# Reading an antibody interface on PemK

A tryptophan, followed along its strand by a second, is the landmark of this site on the growth inhibitor PemK from an Actinomycetes bacterium. The binder is an antibody Fv. All structures and binding effects described here are predicted by computation, not measured.

Target sequence: MIPRTGEIWWVEYGQPHPQQPALQRPALVISPAEPETWSYENLVTIPFTKRNRNKFSEVQIDPSSDTGLSMTSWAQCELVRSMPSNSFLHRMGYIDSESWHRIRWTVQSFLDFD

Starting antibody: VH: QVQLVQSGAEVKKPGSSVKVSCKASGGTFDDLSISWVRQAPGQGLEWMGWIRFTVGSANYAQKFQGRVIITADESSNTAYMELNSLKSEDTAVYYCAKIKFIPDYGDEMRLAILFDIWGQGTMVTVSS VL: DIVLTQTPLSLPVSLGDQASISCRSSQSLLFSDGKSFLHWYLQKPGQSPKLLIYKVSDRFSGVPDRFSGSGSGTDFTLKISRVEAEDLGVYFCSQNLSASSLTFGAGTKLELK

Predicted structure:
Amino acid sequence: MIPRTGEIWWVEYGQPHPQQPALQRPALVISPAEPETWSYENLVTIPFTKRNRNKFSEVQIDPSSDTGLSMTSWAQCELVRSMPSNSFLHRMGYIDSESWHRIRWTVQSFLDFD
Amino acid sequence: QVQLVQSGAEVKKPGSSVKVSCKASGGTFDDLSISWVRQAPGQGLEWMGWIRFTVGSANYAQKFQGRVIITADESSNTAYMELNSLKSEDTAVYYCAKIKFIPDYGDEMRLAILFDIWGQGTMVTVSS
Amino acid sequence: DIVLTQTPLSLPVSLGDQASISCRSSQSLLFSDGKSFLHWYLQKPGQSPKLLIYKVSDRFSGVPDRFSGSGSGTDFTLKISRVEAEDLGVYFCSQNLSASSLTFGAGTKLELK
């Protein structure tokens, strides 16, 4: 099964230099996981940070057993990014519906489609 | 209490292929990840690659790109490692190991990748 | 392409001795918070490897406290305060820089004199 919408995964976002540690983040999957309609090599993610930067583009997510987060995190909605399936390391959990709606609203507001 | 049981020893000729299986049992597997590591006689450990059963995609060590295929059957909790174009230098014990991920929420959020449970090993002998 | 260099390659001991095994990384494993992802495994004769120490100094479940790890950056040490017969075997250090860059040291064989 591919990573599904609303799941939170540890994702490897790349290695800036071959001799540096890879950049890894908890991230929310926002792309649809329609197995037969969509042949995905890549999935769309929103990475989390542990730093409160007090940005409107960042949505606070509290730790819980459902999310698998062990500390308060902020979804960096402006850093929406496509990642290949082999970058998904480990499933942590899934987002709650309240946080999902806040993230959706935030993403819509800065992508300026309406 | 998770156990990894591997397929039996194999004797192969140069130029052929080998496919080693690794079955996980004794636990509930909602996100199983298996790594393959080999050890030539009298030598150290050499990481080959790993796979997430949920995603079905593998990550490979550069040395083995193009020669090794790692797959998984989620329904049977079984991982496979296939090594092609065998040479005598491929004579080794091939281990599967379960990955344990340990998140670290330091300044650089990152994931430790550990091999906490190992299979018994599968001896593959490549000889004429 | 991180190379882990272990010294010595062979360490003859008597039971009850203190033992010390070195692992040196070709580049720093130091993260900005001072941590390093350097791990230790033991392979006893005729057995599969087993995890001993992770993240430099954390003992895995069931590992006796006579095993301790230390170090930072490029230099790491595994110590055994009092060697027992069950500690004999080959010790490997390991690191994970990325999901596609995992390496092991060549091993240090702990054996009786």
């Amino acid at each position: 099964m591919i990573p599904r919408t609303g799941e939170i995964w540890w994702v490897e976002y790349g290695q800036p230099h071959p001799q540096q540690p890879a950049l890894q983040r908890p991230a929310l999957v926002i792309s649809p996981a329609e197995p037969e309609t969509w042949s995905y090599e890549n999935l769309v993610t929103i990475p989390f940070t542990k730093r409160n930067r007090n940005k409107f583009s960042e949505v606070q997510i509290d730790p819980s057993s459902d999310t698998g987060l062990s500390m308060t995190s902020w979804a960096q909605c402006e850093l929406v990014r496509s990642m290949p399936s082999n970058s998904f390391l480990h499933r942590m959990g899934y987002i709650d519906s309240e946080s999902w709606h806040r993230i959706r609203w935030t993403v819509q507001s800065f992508l300026d489609f309406d | 209490q998770v156990q990894l049981v591997q397929s039996g020893a194999e004797v192969k000729k140069p130029g052929s292929s080998v496919k080693v299986s690794c079955k996980a049992s004794g636990g509930t597997f909602d996100d199983l990840s298996i790594s393959w590591v080999r050890q030539a006689p009298g030598q150290g450990l050499e990481w080959m690659g790993w796979i997430r059963f949920t995603v079905g995609s593998a990550n490979y060590a550069q040395k083995f790109q193009g020669r090794v295929i790692i797959t998984a059957d989620e329904s049977s909790n079984t991982a496979y490692m296939e090594l092609n174009s065998l040479k005598s230098e491929d004579t080794a014990v091939y281990y599967c190991a379960k990955i344990k991920f340990i998140p670290d929420y330091g300044d650089e959020m990152r994931l430790a990748i550990l091999f906490d449970i190992w299979g018994q090993g599968t001896m593959v002998t490549v000889s004429s | 392409d991180i190379v882990l260099t272990q010294t010595p390659l062979s360490l003859p001991v008597s039971l009850g001795d203190q033992a010390s095994i070195s692992c040196r990384s070709s580049q720093s494993l130091l993260f900005s918070d001072g941590k390093s992802f350097l791990h230790w495994y033991l392979q006893k004769p005729g057995q599969s490897p087993k995890l001993l120490i992770y993240k430099v100094s954390d003992r895995f479940s069931g590992v006796p406290d006579r095993f301790s790890g230390s170090g930072s950056g490029t230099d790491f040490t595994l110590k055994i305060s009092r060697v027992e017969a069950e500690d004999l075997g080959v010790y490997f250090c390991s690191q994970n820089l990325s999901a596609s860059s995992l390496t092991f040291g060549a091993g240090t064989k702990l054996e009786l004199k």

Numbering runs sequentially along each chain, and antibody residues are labelled heavy or light. At the start, the heavy chain meets the target's tryptophans, W9 and W10, and its stretch from S85 to R91, while the light chain lies along the target's Q19 to A22 loop. Each variant adds one mutation to the baseline, the best design so far.

## Heavy F101Q

What happens when this CDR-H3 phenylalanine becomes a polar glutamine?

Result: Predicted affinity falls. The phenyl ring rested against target L89 and H90, and probably supplied a nonpolar surface that an amide cannot match. The variant's pose is too uncertain to describe new contacts. The starting design remains the baseline.

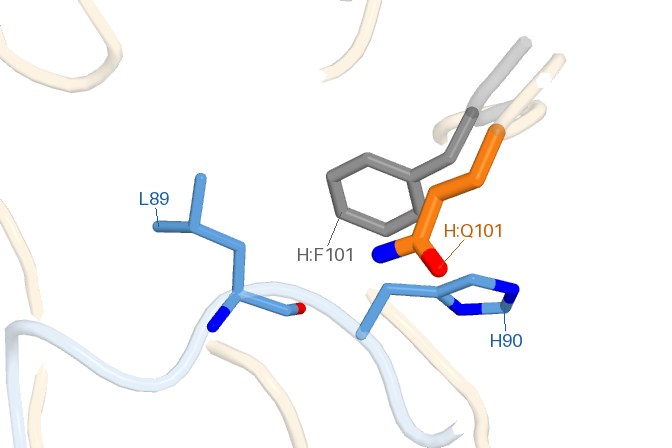
Heavy F101Q is overlaid on the earlier pose beside target L89 and H90, with the old side chain gray, the new one orange and target residues blue. These views use one predicted model apiece and draw its polar contacts as dashes; a bond that most other predictions lack is treated as absent in the text.

## Heavy D31N

How does a neutral amide compare with an acid in CDR-H1?

Result: The variant is predicted to bind better and becomes the baseline. Asparagine keeps the aspartate's hydrogen bonds to target H90 and the R91 backbone, and also packs against H90. That is accompanied by losses in CDR-H2, including the backbone bond from heavy T54 to target M1. The position seems to need hydrogen bonding and fit more than negative charge.

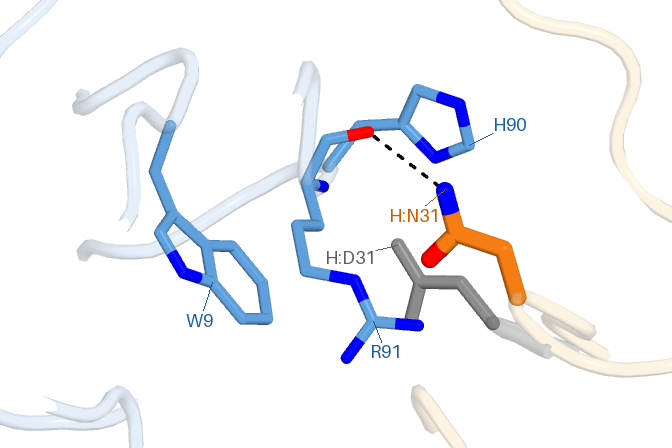
Heavy D31N is shown with target W9, H90 and R91.

## Heavy Y105D

What follows from trading a CDR-H3 aromatic ring for a short acid?

Result: Predicted affinity holds steady, and the baseline stands. Tyrosine lay against target W10, S70 and M71. Aspartate gives up that packing but retains the backbone hydrogen bond to target K50, suggesting that the ring contributes less than its size implies.

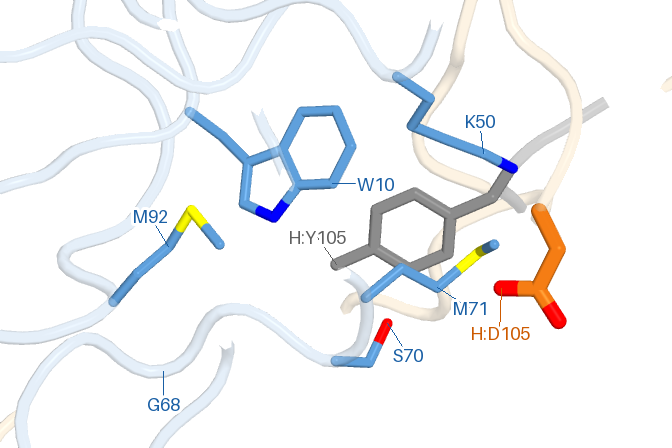
Heavy Y105D appears with target residues including W10, K50, S70 and M71.

## Heavy R52N

How does the design respond to a shorter, uncharged residue in CDR-H2?

Result: Predicted affinity rises sharply, and heavy N52 joins heavy N31 in the baseline. Arginine hydrogen-bonded to the target's F88 backbone, whereas asparagine packs against target W9. Heavy T54 also gains packing on W9, heavy N31 settles against target R91, and heavy D30 forms a salt bridge with R91. Removing the long, charged side chain may let both loops seat more closely.

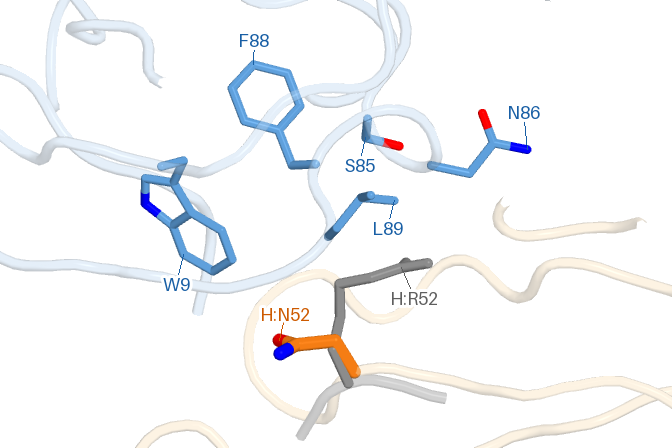
Heavy R52N is drawn with target W9, S85, N86, F88 and L89.

## Light L97V

What does shortening this CDR-L3 leucine do?

Result: The variant is predicted to bind about as well, so leucine stays. Valine loses the packing along target Q19, Q20 and P21, and light Q27 loses its bond to the Q19 backbone. The backbone hydrogen bond to target A22 survives and may matter more than side-chain reach.

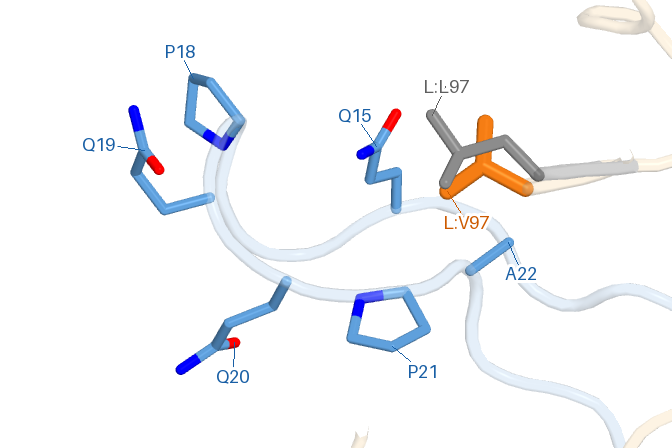
Light L97V is shown with target Q15 and P18 through A22.

## Light S101I

What is the effect of a branched, nonpolar side chain at this CDR-L3 position?

Result: Predicted affinity is essentially unchanged, as is the baseline. Serine only grazed target Q15 and P18, and isoleucine merely brushes Q15. Light L97 loses its backbone bond to target A22, so that bond also appears dispensable by itself.

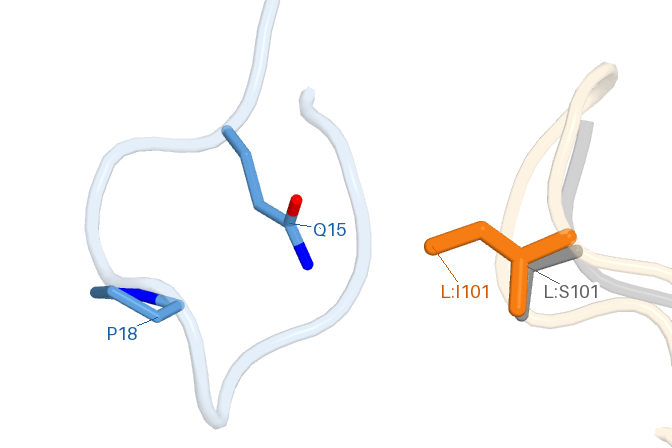
Light S101I appears beside target Q15 and P18.

## Heavy D107S

How does removing a negative charge from CDR-H3 affect the design?

Result: The variant is predicted to bind much like the baseline and is set aside. Aspartate formed a salt bridge with target K50, which serine scarcely reaches. Exposed salt bridges often add little, and a new backbone bond from heavy A58 to target N86 might offset the loss.

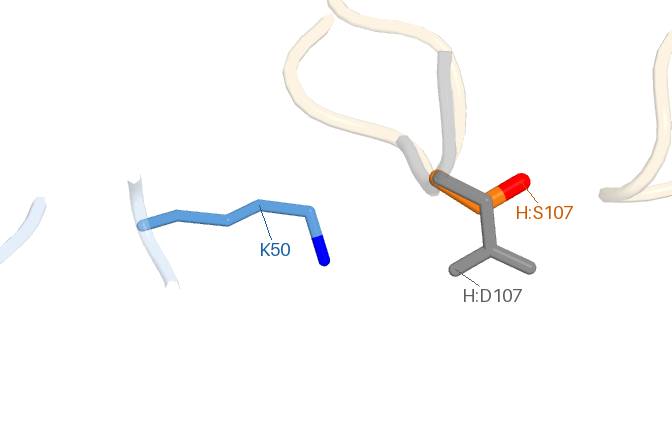
Heavy D107S is drawn with target K50.

## Heavy S57L

What happens when leucine replaces a CDR-H2 hydroxyl?

Result: Predicted affinity stays level, and serine is retained. Leucine still packs against target N86 but cannot make serine's hydrogen bond to target S85. Heavy A58 gains a backbone bond to N86 while heavy V55 loses contact with target F88, so the changes may cancel.

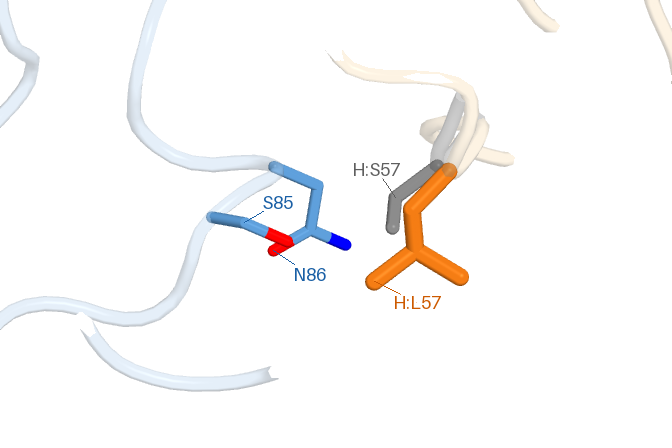
Heavy S57L is shown with target S85 and N86.

## Heavy T54W

How does the largest aromatic side chain fare at this CDR-H2 position?

Result: The variant is predicted to bind far worse and is dropped. Threonine fitted against target I2 and W9. No reliable pose emerges with tryptophan, so crowding by its double ring is only a plausible explanation.

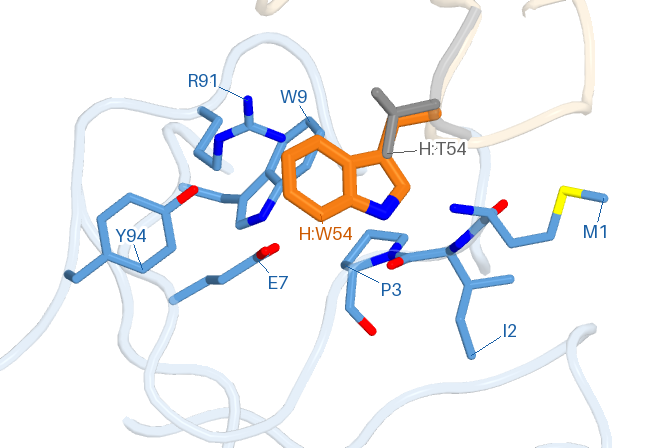
Heavy T54W is overlaid on the earlier pose among target residues including M1, I2, W9 and R91.

## Heavy R110L

What comes of making this CDR-H3 arginine purely nonpolar?

Result: Predicted affinity falls, leaving the baseline as it is. Arginine packed against target P21 and Q24 and hydrogen-bonded to the A22 backbone. Leucine keeps only the P21 contact. Its side chain cannot donate a hydrogen bond, which probably contributes to the decline.

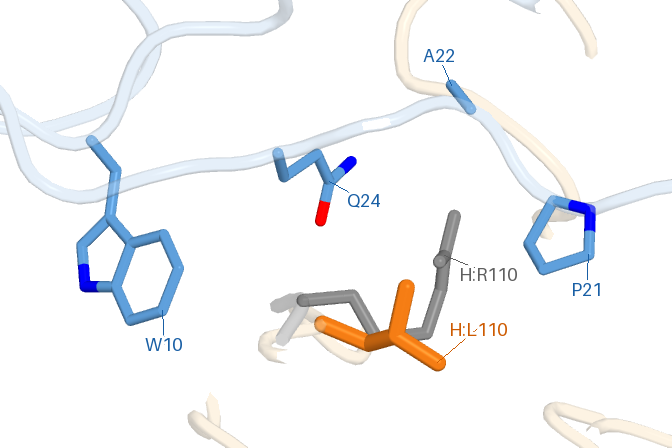
Heavy R110L appears with target W10, P21, A22 and Q24.

## Heavy N31M

How does a flexible methionine compare with the CDR-H1 amide?

Result: Predicted affinity falls steeply, so asparagine stays. Methionine packs against target W9, H90 and R91 but forfeits the hydrogen bonds to H90 and the R91 backbone. Both aspartate and asparagine made those bonds, and broader packing apparently cannot replace them.

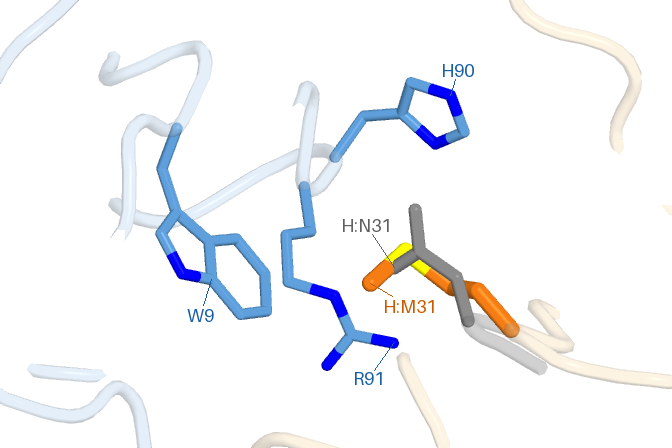
Heavy N31M is drawn with target W9, H90 and R91.

## Heavy R110H

What does an imidazole ring do in place of the CDR-H3 arginine?

Result: The variant is predicted to bind better, and heavy H110 enters the baseline. Histidine preserves the hydrogen bond to the target's A22 backbone and the packing on Q24, while exchanging contact with P21 for A22. Taken with leucine, this suggests that a donor matters here, and that a compact, rigid one suits better than a long, flexible one.

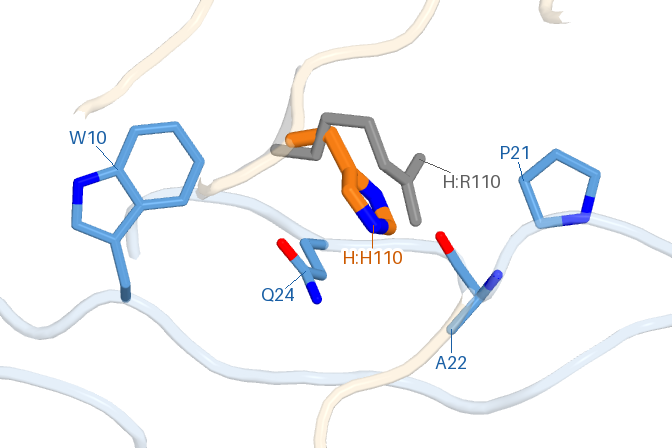
Heavy R110H is shown with target W10, P21, A22 and Q24.

## Heavy T54S

What is the consequence of removing threonine's methyl group?

Result: Predicted affinity hardly moves, and threonine remains. In the current baseline it packs against target W9 and hydrogen-bonds to target R91. Serine does both, so the methyl seems to add little.

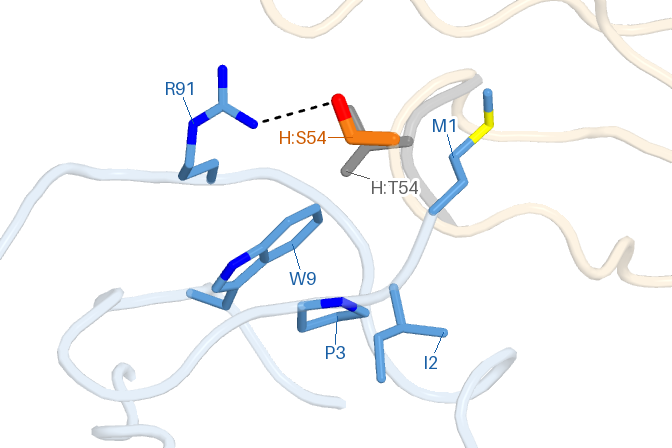
Heavy T54S appears with target M1, I2, P3, W9 and R91.

## Heavy A58E

How does the design respond when a CDR-H2 alanine becomes glutamate?

Result: The variant is predicted to bind much worse and is discarded. Both residues make only glancing contact with target N86, and other positions actually gain interactions, including a restored salt bridge between heavy D107 and target K50. The contacts do not explain this outcome.

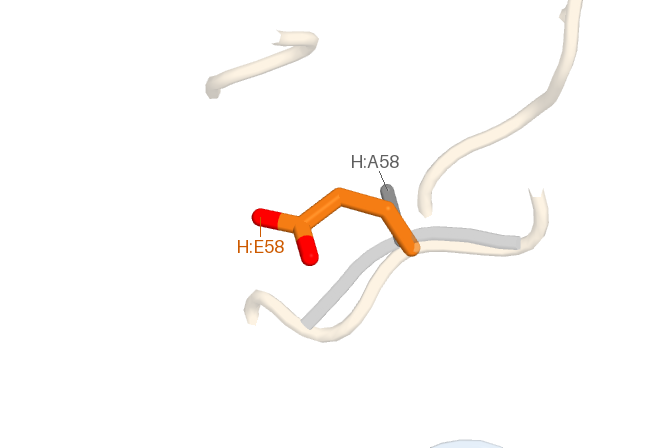
Heavy A58E is shown with no target residue near enough to be drawn.

## Heavy T54L

What happens when this threonine gives way to an aliphatic side chain?

Result: Predicted affinity is about the same, and the baseline holds. Leucine keeps the packing on target W9 and lies against R91 instead of hydrogen-bonding to it. Heavy D30 swaps its salt bridge with R91 for a backbone bond. Target R91 seems to accept either arrangement.

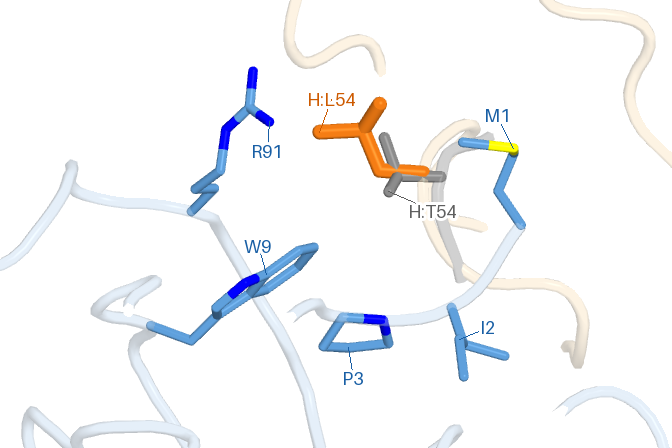
Heavy T54L is drawn with target M1, I2, P3, W9 and R91.

## Heavy T54F

How does a single aromatic ring fare in the same place?

Result: The variant is predicted to bind comparably and is not adopted. Phenylalanine loses the hydrogen bond to target R91 but packs against target M1 and W9, and heavy D30 shifts as it did with leucine. Every tolerated residue here touches W9. Tryptophan may exceed the available room, although it was tested on an earlier baseline.

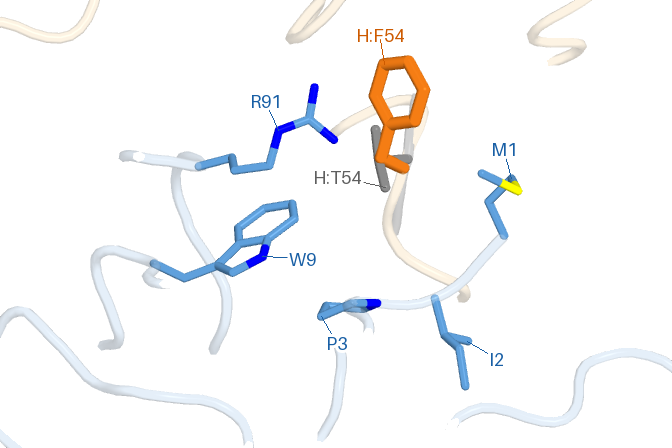
Heavy T54F is shown with target M1, I2, P3, W9 and R91.

## Light S98A

What does removing a CDR-L3 hydroxyl change?

Result: Predicted affinity shows no clear change, so serine stays. It sat at the fringe of target E12, Q15 and A22, while alanine packs against Q15. That added contact appears too minor to matter.

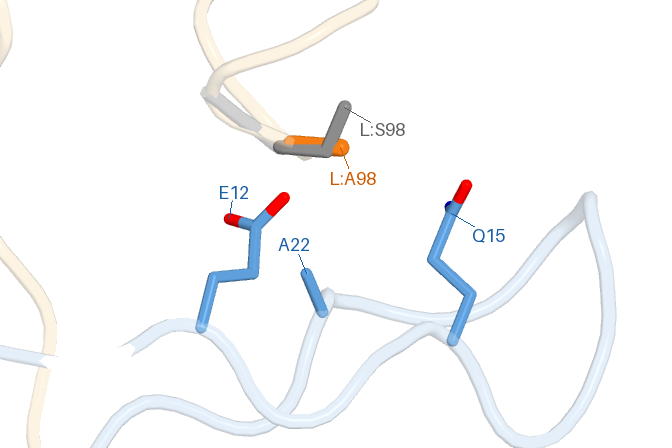
Light S98A appears with target E12, Q15 and A22.

## The resulting design

The best design carries heavy D31N, R52N and R110H. It is predicted to bind far better than the starting antibody, with a confidently modelled interface.

Final antibody: VH: QVQLVQSGAEVKKPGSSVKVSCKASGGTFDNLSISWVRQAPGQGLEWMGWINFTVGSANYAQKFQGRVIITADESSNTAYMELNSLKSEDTAVYYCAKIKFIPDYGDEMHLAILFDIWGQGTMVTVSS VL: DIVLTQTPLSLPVSLGDQASISCRSSQSLLFSDGKSFLHWYLQKPGQSPKLLIYKVSDRFSGVPDRFSGSGSGTDFTLKISRVEAEDLGVYFCSQNLSASSLTFGAGTKLELK

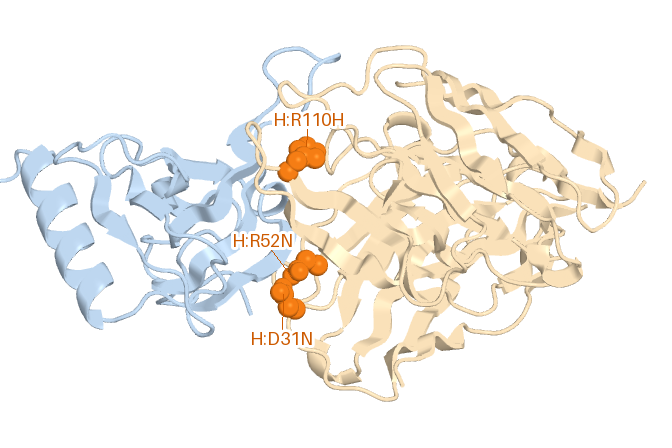
The whole complex shows the target in pale blue, the antibody in pale orange and the side chains that differ from the start as orange spheres.

## What PemK wants from a binder

The predictions favor close, polar contacts around target W9, H90 and R91. Asparagine suits heavy 31, where it hydrogen-bonds to H90 and the R91 backbone, and heavy 52, where it rests against W9. They also favor phenylalanine at heavy 101, over target L89 and H90, and a compact donor such as histidine at heavy 110, facing the target's A22 backbone. Heavy W50, V55, P103, M109 and L111 add packing around the target's tryptophans and L89, but were never varied.

Heavy 54 accepts serine, threonine, leucine or phenylalanine against target W9. The substitutions tried at heavy 57, 105 and 107 and at light 97, 98 and 101 leave predicted affinity about level.

The predictions argue against nonpolar replacements for the hydrogen-bonding residues at heavy 31 and 110. They likewise disfavor arginine at heavy 52, tryptophan at heavy 54, glutamate at heavy 58 and glutamine at heavy 101.